# A helical minibinder for a Malvaceae DUF4283 domain-containing protein

The starting design was a 69-residue minibinder that laid its first two helices across the strands of its target, a DUF4283 domain-containing protein from Malvaceae.

Target sequence: MEFPLASHRERAEIYHEASLCKQKTQVLLHQFHLPKGLMPLNHLNEFGYNKTTWFIWLKQEKTFKYLFKELGLTSYGVEITAFIGDRQLKKLTGVKSKEMMIWITLFDVFVDAKKGRSKIYCSDSMGLSKSYPVTTVEDEPKELK

Starting design: NEEAAKKLVKIAKFFLRSADDDEELDRNFDFAVRTLREEMPKEEAEEYIRQLREVREEVKRRRRRRRRQ

The predicted pose of the binder on its target:
């Protein structure tokens, strides 16, 4: 069951200012055992988190693109939403990766912590998935020039 | 329609060819098969499934060769 963004703002933690939004986003990702590099967004103007619904949103004025070594060119839109859980993001919106000259929506993200080799799984809206070494998103990526 | 089907098959082939291991390969193959059977007539779906099966076997053969080198 999904609620409009307006209903998720009630009783949510909401932050403004780019530095604070980034700090809070990275703290939350860490708390849910998700890699910090998954959201490499340095210019957010709003970050929200609702503890009751597990809904998060990230807002920025411009689309941001980053080239991950193995995930490829990834686009982060002006509004990004998801339901956050332990090692996963569900029903993610506003994030796409470029595969075979086609932008494919990242709809579900899941981290599988296996001994010796952790992987991150990225699924499209049809349920097709591909895994990557978690190292692809562990470090903060550099901005594209 | 026919253009949507071709795009679906193209995306499915990408996920098969880029699979990290046989478990990921087989999981994506099974899911693509179910999706094709749901989205189009049986005869058309089975032709695309045949193509995906060939890709799946090609990927398995390539992975065997790499492990031996």
């Amino acid at each position: 069951m999904e609620f409009p963004l307006a209903s998720h703002r009630e009783r949510a933690e909401i932050y403004h200012e780019a530095s604070l939004c980034k700090q809070k986003t990275q703290v939350l990702l860490h708390q849910f055992h998700l890699p910090k590099g998954l959201m490499p967004l340095n210019h957010l103007n709003e970050f929200g988190y609702n503890k009751t619904t597990w809904f998060i949103w990230l807002k920025q004025e411009k689309t941001f693109k980053y080239l991950f070594k193995e995930l490829g060119l990834t686009s982060y839109g002006v509004e990004i939403t998801a339901f956050i859980g332990d090692r996963q993001l569900k029903k993610l919106t506003g994030v796409k990766s470029k595969e075979m000259m086609i932008w494919i929506t990242l709809f579900d993200v899941f981290v599988d912590a296996k001994k010796g080799r952790s992987k991150i799984y990225c699924s499209d809206s049809m349920g097709l998935s591909k895994s990557y070494p978690v190292t692809t998103v562990e470090d903060e990526p550099k901005e594209l020039k | 329609n026919e253009e949507a089907a071709k795009k679906l098959v193209k995306i499915a082939k990408f996920f098969l060819r880029s699979a990290d291991d046989d478990e990921e390969l087989d999981r994506n193959f099974d899911f693509a098969v179910r999706t094709l059977r749901e989205e189009m007539p049986k005869e058309e779906a089975e032709e695309y499934i045949r193509q995906l099966r060939e890709v799946r076997e090609e990927v398995k053969r390539r992975r065997r060769r790499r492990r031996r080198q």

On binder helix 1, Leu8 met target Met126, Lys10 met target Ile102, and Phe14 covered target Glu99 and Met100, while binder Phe15 and Ser18 both reached target Lys130. Asp20, in the binder's connecting loop, paired with target Lys119, and helix 2 ran along target Gly127 to Ser131. Every structure and effect on binding described here was computed, not measured.

## Helix 3

The first mutant, R64A, replaced a binder arginine that had no lasting contact with the target. It ranked higher than the start and became the running best. Alanine made no lasting contact either, so the interface did not explain the gain.

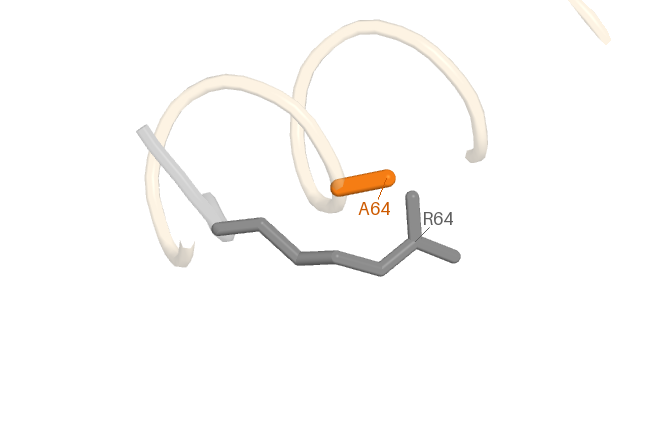
R64A, with the old side chain gray and the new one orange; target residues, blue in other close-ups, are too distant to appear. Each close-up shows one of several predicted models, with close polar atoms joined by dashes; some don't hold up in repeat predictions, and the text doesn't count them.

## Helix 1 and the connecting loop

S18A changed a serine that rested against target Lys130 and hydrogen-bonded to it through the backbone. The mutant ranked about level with the running best and was not kept. Alanine preserved both contacts, suggesting that the hydroxyl was dispensable.

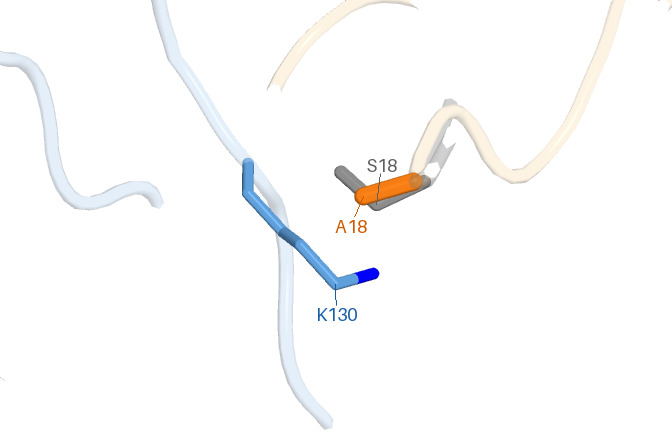
S18A beside target Lys130.

D20P removed an aspartate that formed a salt bridge with target Lys119 and a hydrogen bond with target Ser131. It ranked far lower, and the binder could not be placed reliably. Proline's side chain can make neither interaction, and its ring may also have distorted the loop.

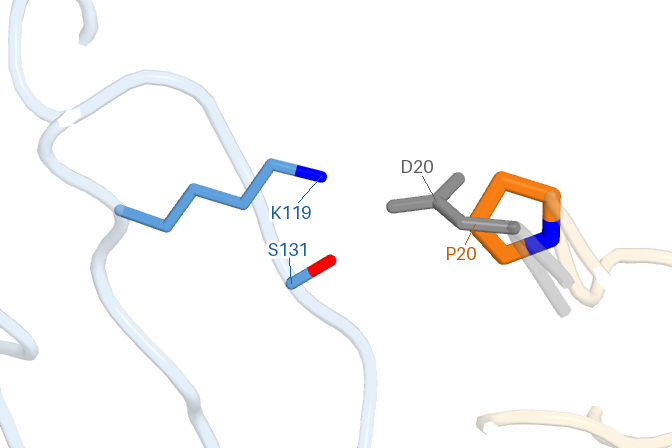
D20P with target Lys119 and Ser131.

F15M replaced the ring seated among target Ile104, Asp124, Leu128, Ser129 and Lys130. The ranking fell sharply, and no dependable binding mode emerged. A flexible methionine probably filled this site less well than a broad, rigid ring.

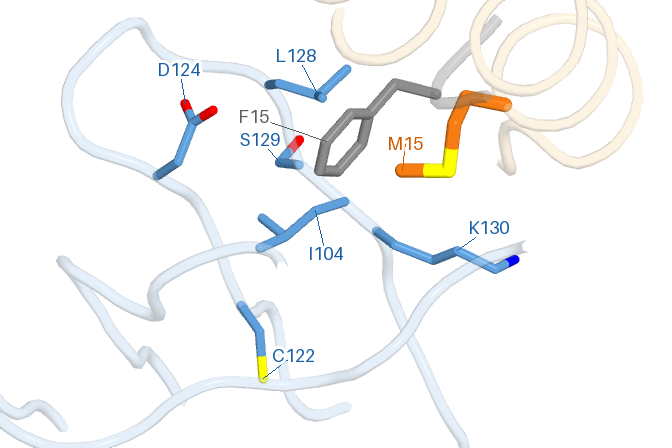
F15M among target Ile104, Cys122, Asp124, Leu128, Ser129 and Lys130.

K10E reversed the charge of a lysine lying against target Ile102. This mutant ranked lower, with its placement uncertain. Glutamate offers a shorter hydrocarbon stretch, which may have suited the isoleucine less well.

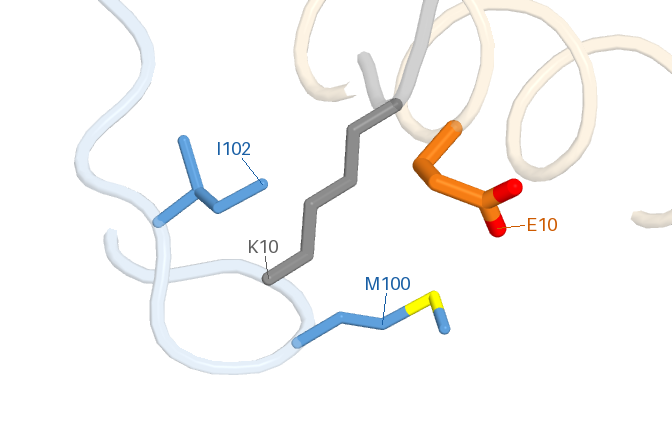
K10E near target Met100 and Ile102.

## Helix 2 along the target strand

F31K put lysine in place of a phenylalanine that leaned on target Gly127. It ranked far higher and joined R64A in the running best. The lysine still lay against the glycine and now hydrogen-bonded to its backbone, while binder Ala32 gained contact with target Leu128. Glycine leaves the backbone accessible, which likely favored a long hydrogen-bond donor.

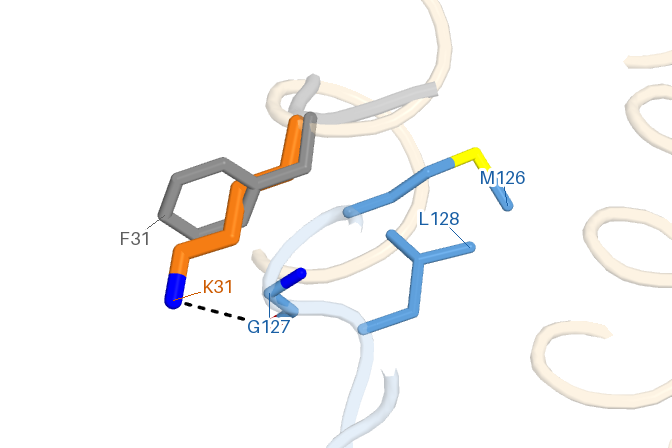
F31K with target Met126, Gly127 and Leu128.

E24D and A32T came together, changing a glutamate that grazed target Ser129, Lys130 and Ser131 and the alanine against target Leu128. The pair ranked far lower. Binder Asp24 only brushed target Ser131, Thr32 made little contact with target Leu128, and binder Ile11 lost target Met126. Both new residues favor helices less, which may have unsettled helix 2, but their effects were not separated.

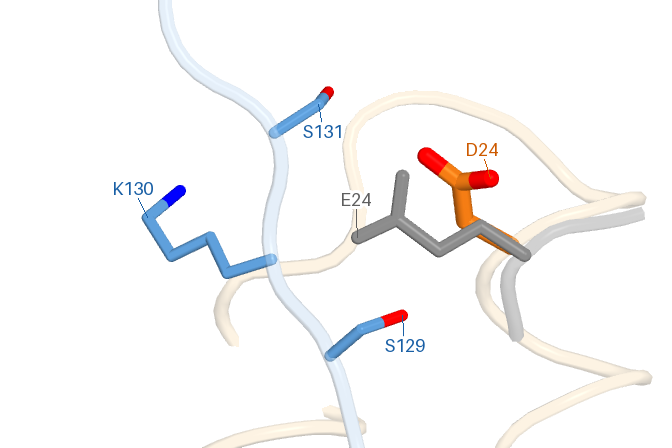
E24D with target Ser129, Lys130 and Ser131.

## The binding face of helix 1

K7R altered a lysine that skimmed target Trp103. The ranking was essentially unchanged, so lysine stayed. Arginine added a hydrogen bond to the tryptophan's backbone, with no evident benefit.

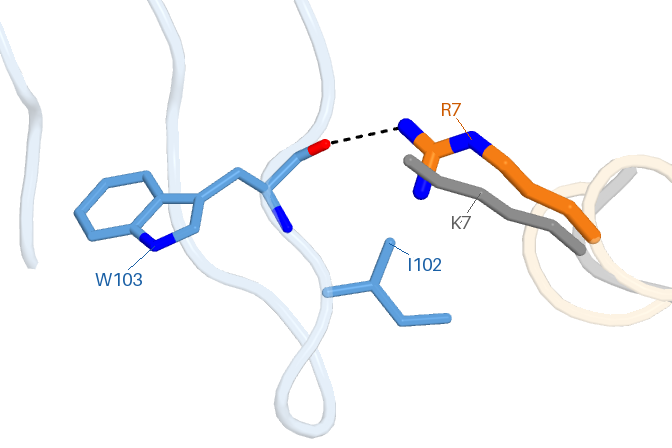
K7R near target Ile102 and Trp103.

S18D placed an acid where serine had touched target Lys130 and bonded to it through the backbone. It ranked lower. Those contacts survived and a salt bridge to the lysine appeared, but binder Ile11 lost target Ile102. Aspartate's poor fit in a helix may have outweighed the new charge pair.

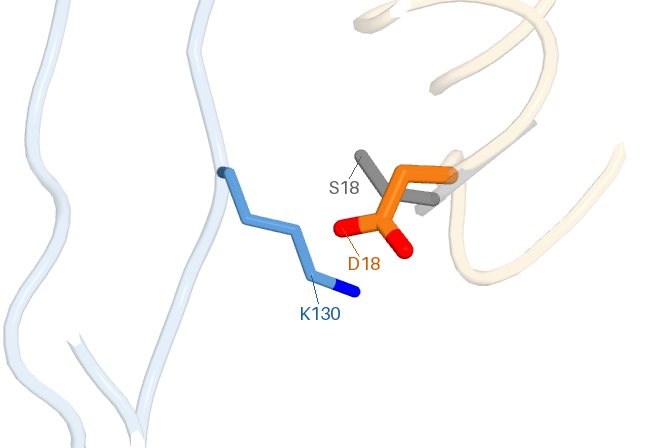
S18D beside target Lys130.

F15L exchanged the ring contacting target Ile104, Asp124 and Leu128 through Lys130 for a smaller, branched side chain. The mutant ranked far below the running best. Leucine reached only target Leu128 and Lys130, and binder Ile11 lost target Ile102 and Met126. New polar contacts elsewhere apparently could not make up for the missing packing.

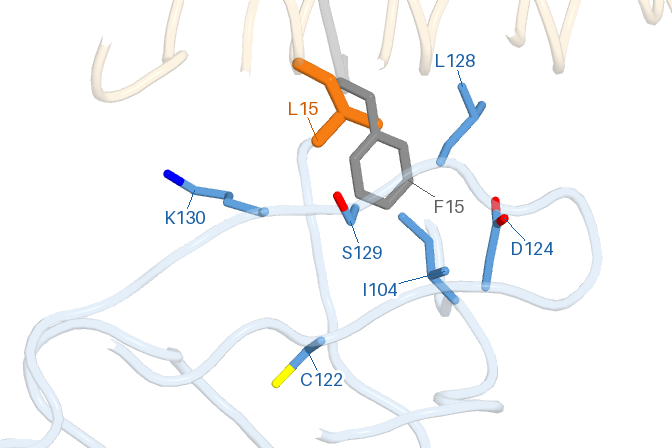
F15L among target Ile104, Cys122, Asp124, Leu128, Ser129 and Lys130.

L8M and S18A jointly changed the leucine on target Met126 and the serine on target Lys130. This mutant ranked higher, and both mutations were carried forward. Each position kept its contacts, while binder Ile11 lost target Ile102, so the contacts offered no clear explanation. The earlier neutral result for S18A hinted that methionine helped, although L8M was never tested alone.

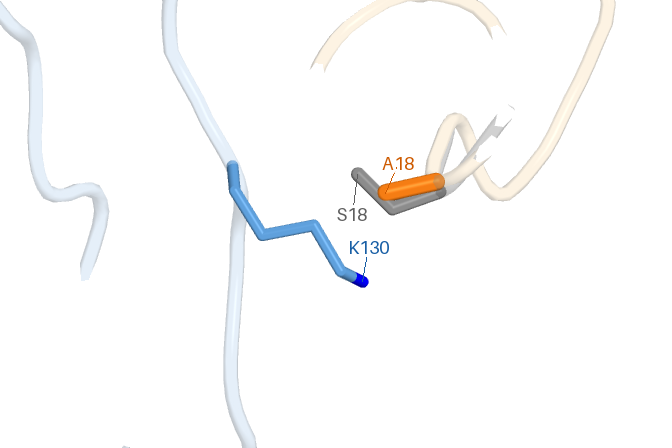
S18A, from the double mutant, beside target Lys130.

A18G removed the methyl group that now rested on target Lys130. The ranking dropped. Glycine retained the backbone hydrogen bond but lost the packing, and binder Asp20 switched its salt bridge from target Lys130 to Lys119. The lost contact and a more flexible helix were both plausible causes.

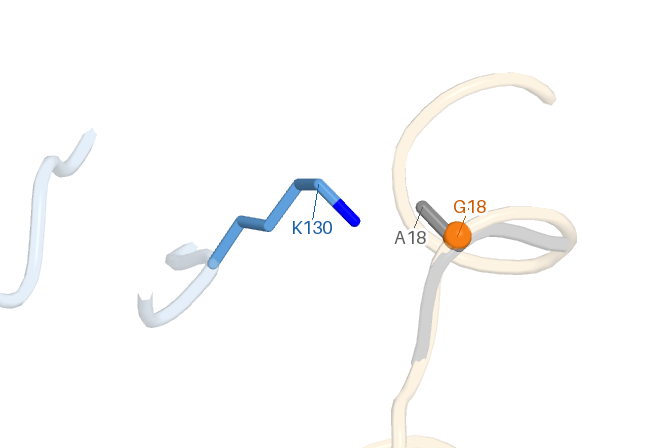
A18G beside target Lys130.

K7Y and F14R replaced the lysine grazing target Trp103 and the phenylalanine covering target Glu99, Met100 and Ile104. Together they ranked far lower. Tyrosine also only grazed the tryptophan, while arginine lay on target Met100 and Ile102, giving up Glu99 and Ile104. Losing the ring over that isoleucine may have been costly, but neither mutation was isolated.

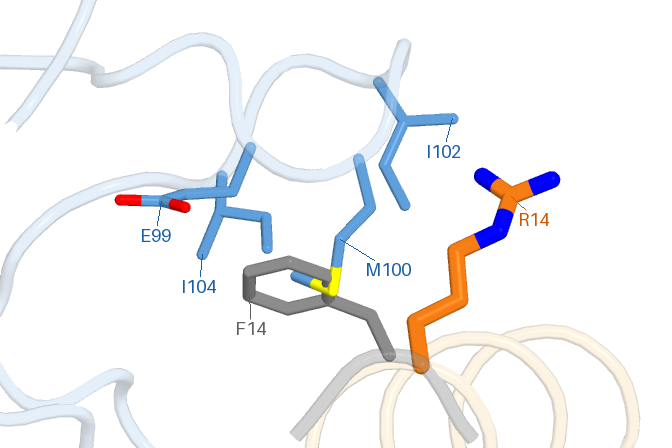
F14R with target Glu99, Met100, Ile102 and Ile104.

## Both helices around target Leu128

A12R and N28D changed an alanine lightly touching target Met126 and Leu128, and an asparagine that met target Leu128 and hydrogen-bonded to the backbone of target Ser129. The mutant ranked far lower and gave no trustworthy arrangement on the target. Arginine may have crowded the interface, or aspartate may have failed to replace the amide as a hydrogen-bond donor.

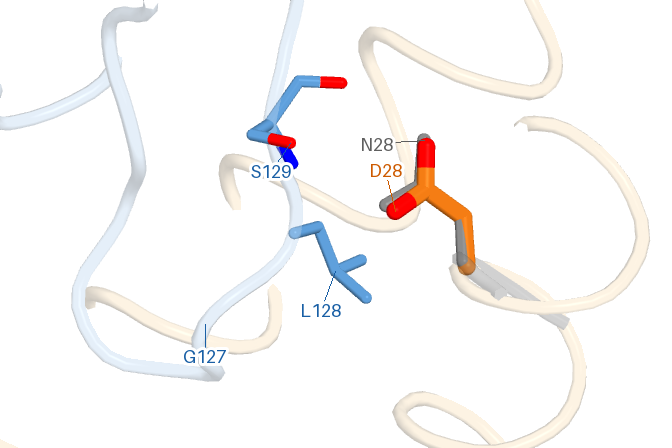
N28D, with the mutant laid onto the earlier design's pose, near target Gly127, Leu128 and Ser129.

F15M was then made on the updated running best, where the ring still contacted target Ile104, Asp124 and Leu128 through Lys130. It ranked lower. This time the binder could be placed, and methionine held target Leu128 through Lys130 but missed Ile104 and Asp124. Again, the site seemed to need the ring's full breadth.

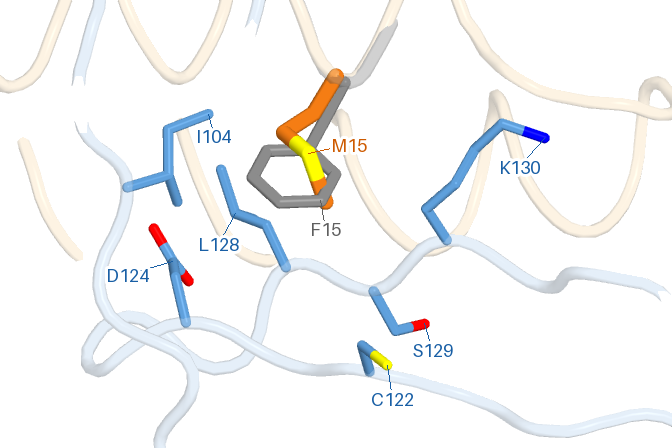
F15M among target Ile104, Cys122, Asp124, Leu128, Ser129 and Lys130.

## The loop and its flanking turns

A18L and D20K changed the alanine on target Lys130 and the aspartate that paired with that lysine and hydrogen-bonded to target Ser131. The combination ranked far lower. Leucine kept the backbone bond but leaned on target Glu99, while the new lysine lost the aspartate's interactions and sat near target Lys119. Charge repulsion probably contributed, though leucine's share was unknown.

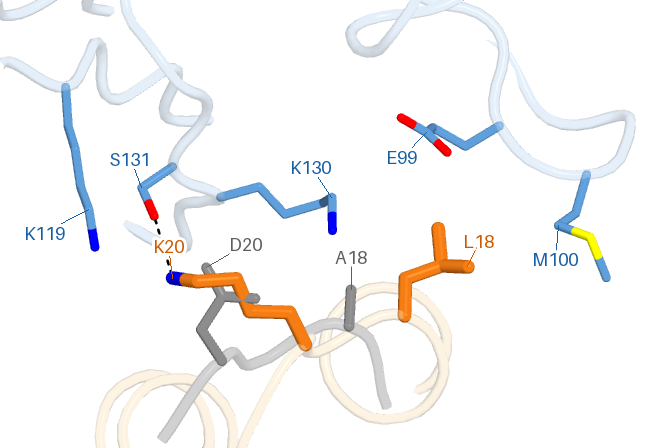
D20K and A18L with target Glu99, Met100, Lys119, Lys130 and Ser131.

E24M replaced the glutamate that made only glancing contact with target Ser129, Lys130 and Ser131. It ranked higher and was kept. Methionine settled against target Tyr121 and binder Phe14 gained target Lys130, although that lysine lost its backbone hydrogen bond with binder Ala18 and its salt bridge with binder Asp20. Nonpolar contact with the tyrosine ring likely offered more than the loosely engaged acid had.

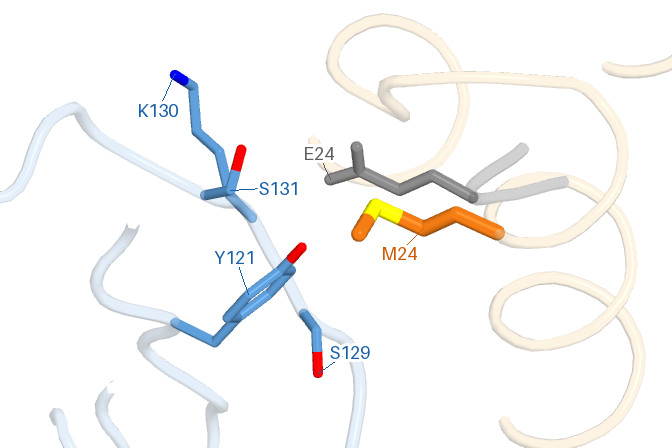
E24M with target Tyr121, Ser129, Lys130 and Ser131.

## The whole interface

The best design overall carried L8M, S18A, E24M, F31K and R64A. It ranked far higher than the start, and its interface was predicted with confidence.

Final design: NEEAAKKMVKIAKFFLRAADDDEMLDRNFDKAVRTLREEMPKEEAEEYIRQLREVREEVKRRRARRRRQ

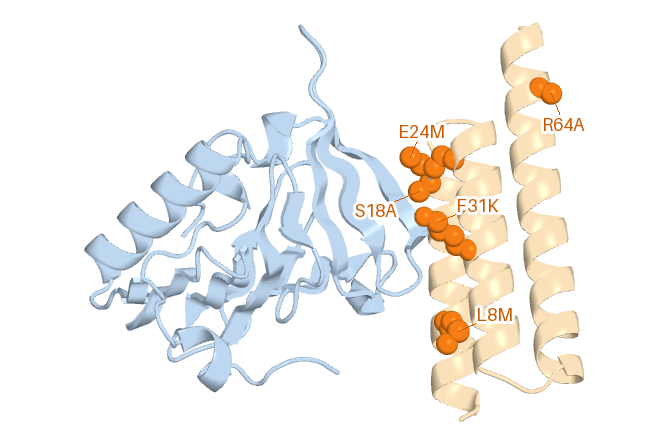
The final complex, with the target pale blue, the binder pale orange and side chains that differ from the start as orange spheres.

The predictions favored a hydrophobic face on binder helix 1. Phe15 spanned target Ile104, Asp124 and Leu128 through Lys130, supported by binder Phe14 and Ile11, with binder Met8 on target Met126 and binder Lys10 on target Ile102. Binder position 18 suited alanine or serine, and position 20 an aspartate facing the target's lysines. On helix 2, the favored design used methionine at 24 against target Tyr121, asparagine at 28 and lysine at 31 to hydrogen-bond to the target backbone, and a small alanine at 32 against target Leu128.

The predictions disfavored methionine or leucine at binder position 15, glutamate at 10, glycine or aspartate at 18, and proline at 20. The pairs E24D/A32T, K7Y/F14R, A12R/N28D and A18L/D20K were also disfavored, though only tested as pairs. An added hydrogen bond or salt bridge did not by itself ensure better predicted binding, particularly when packing along helix 1 was lost.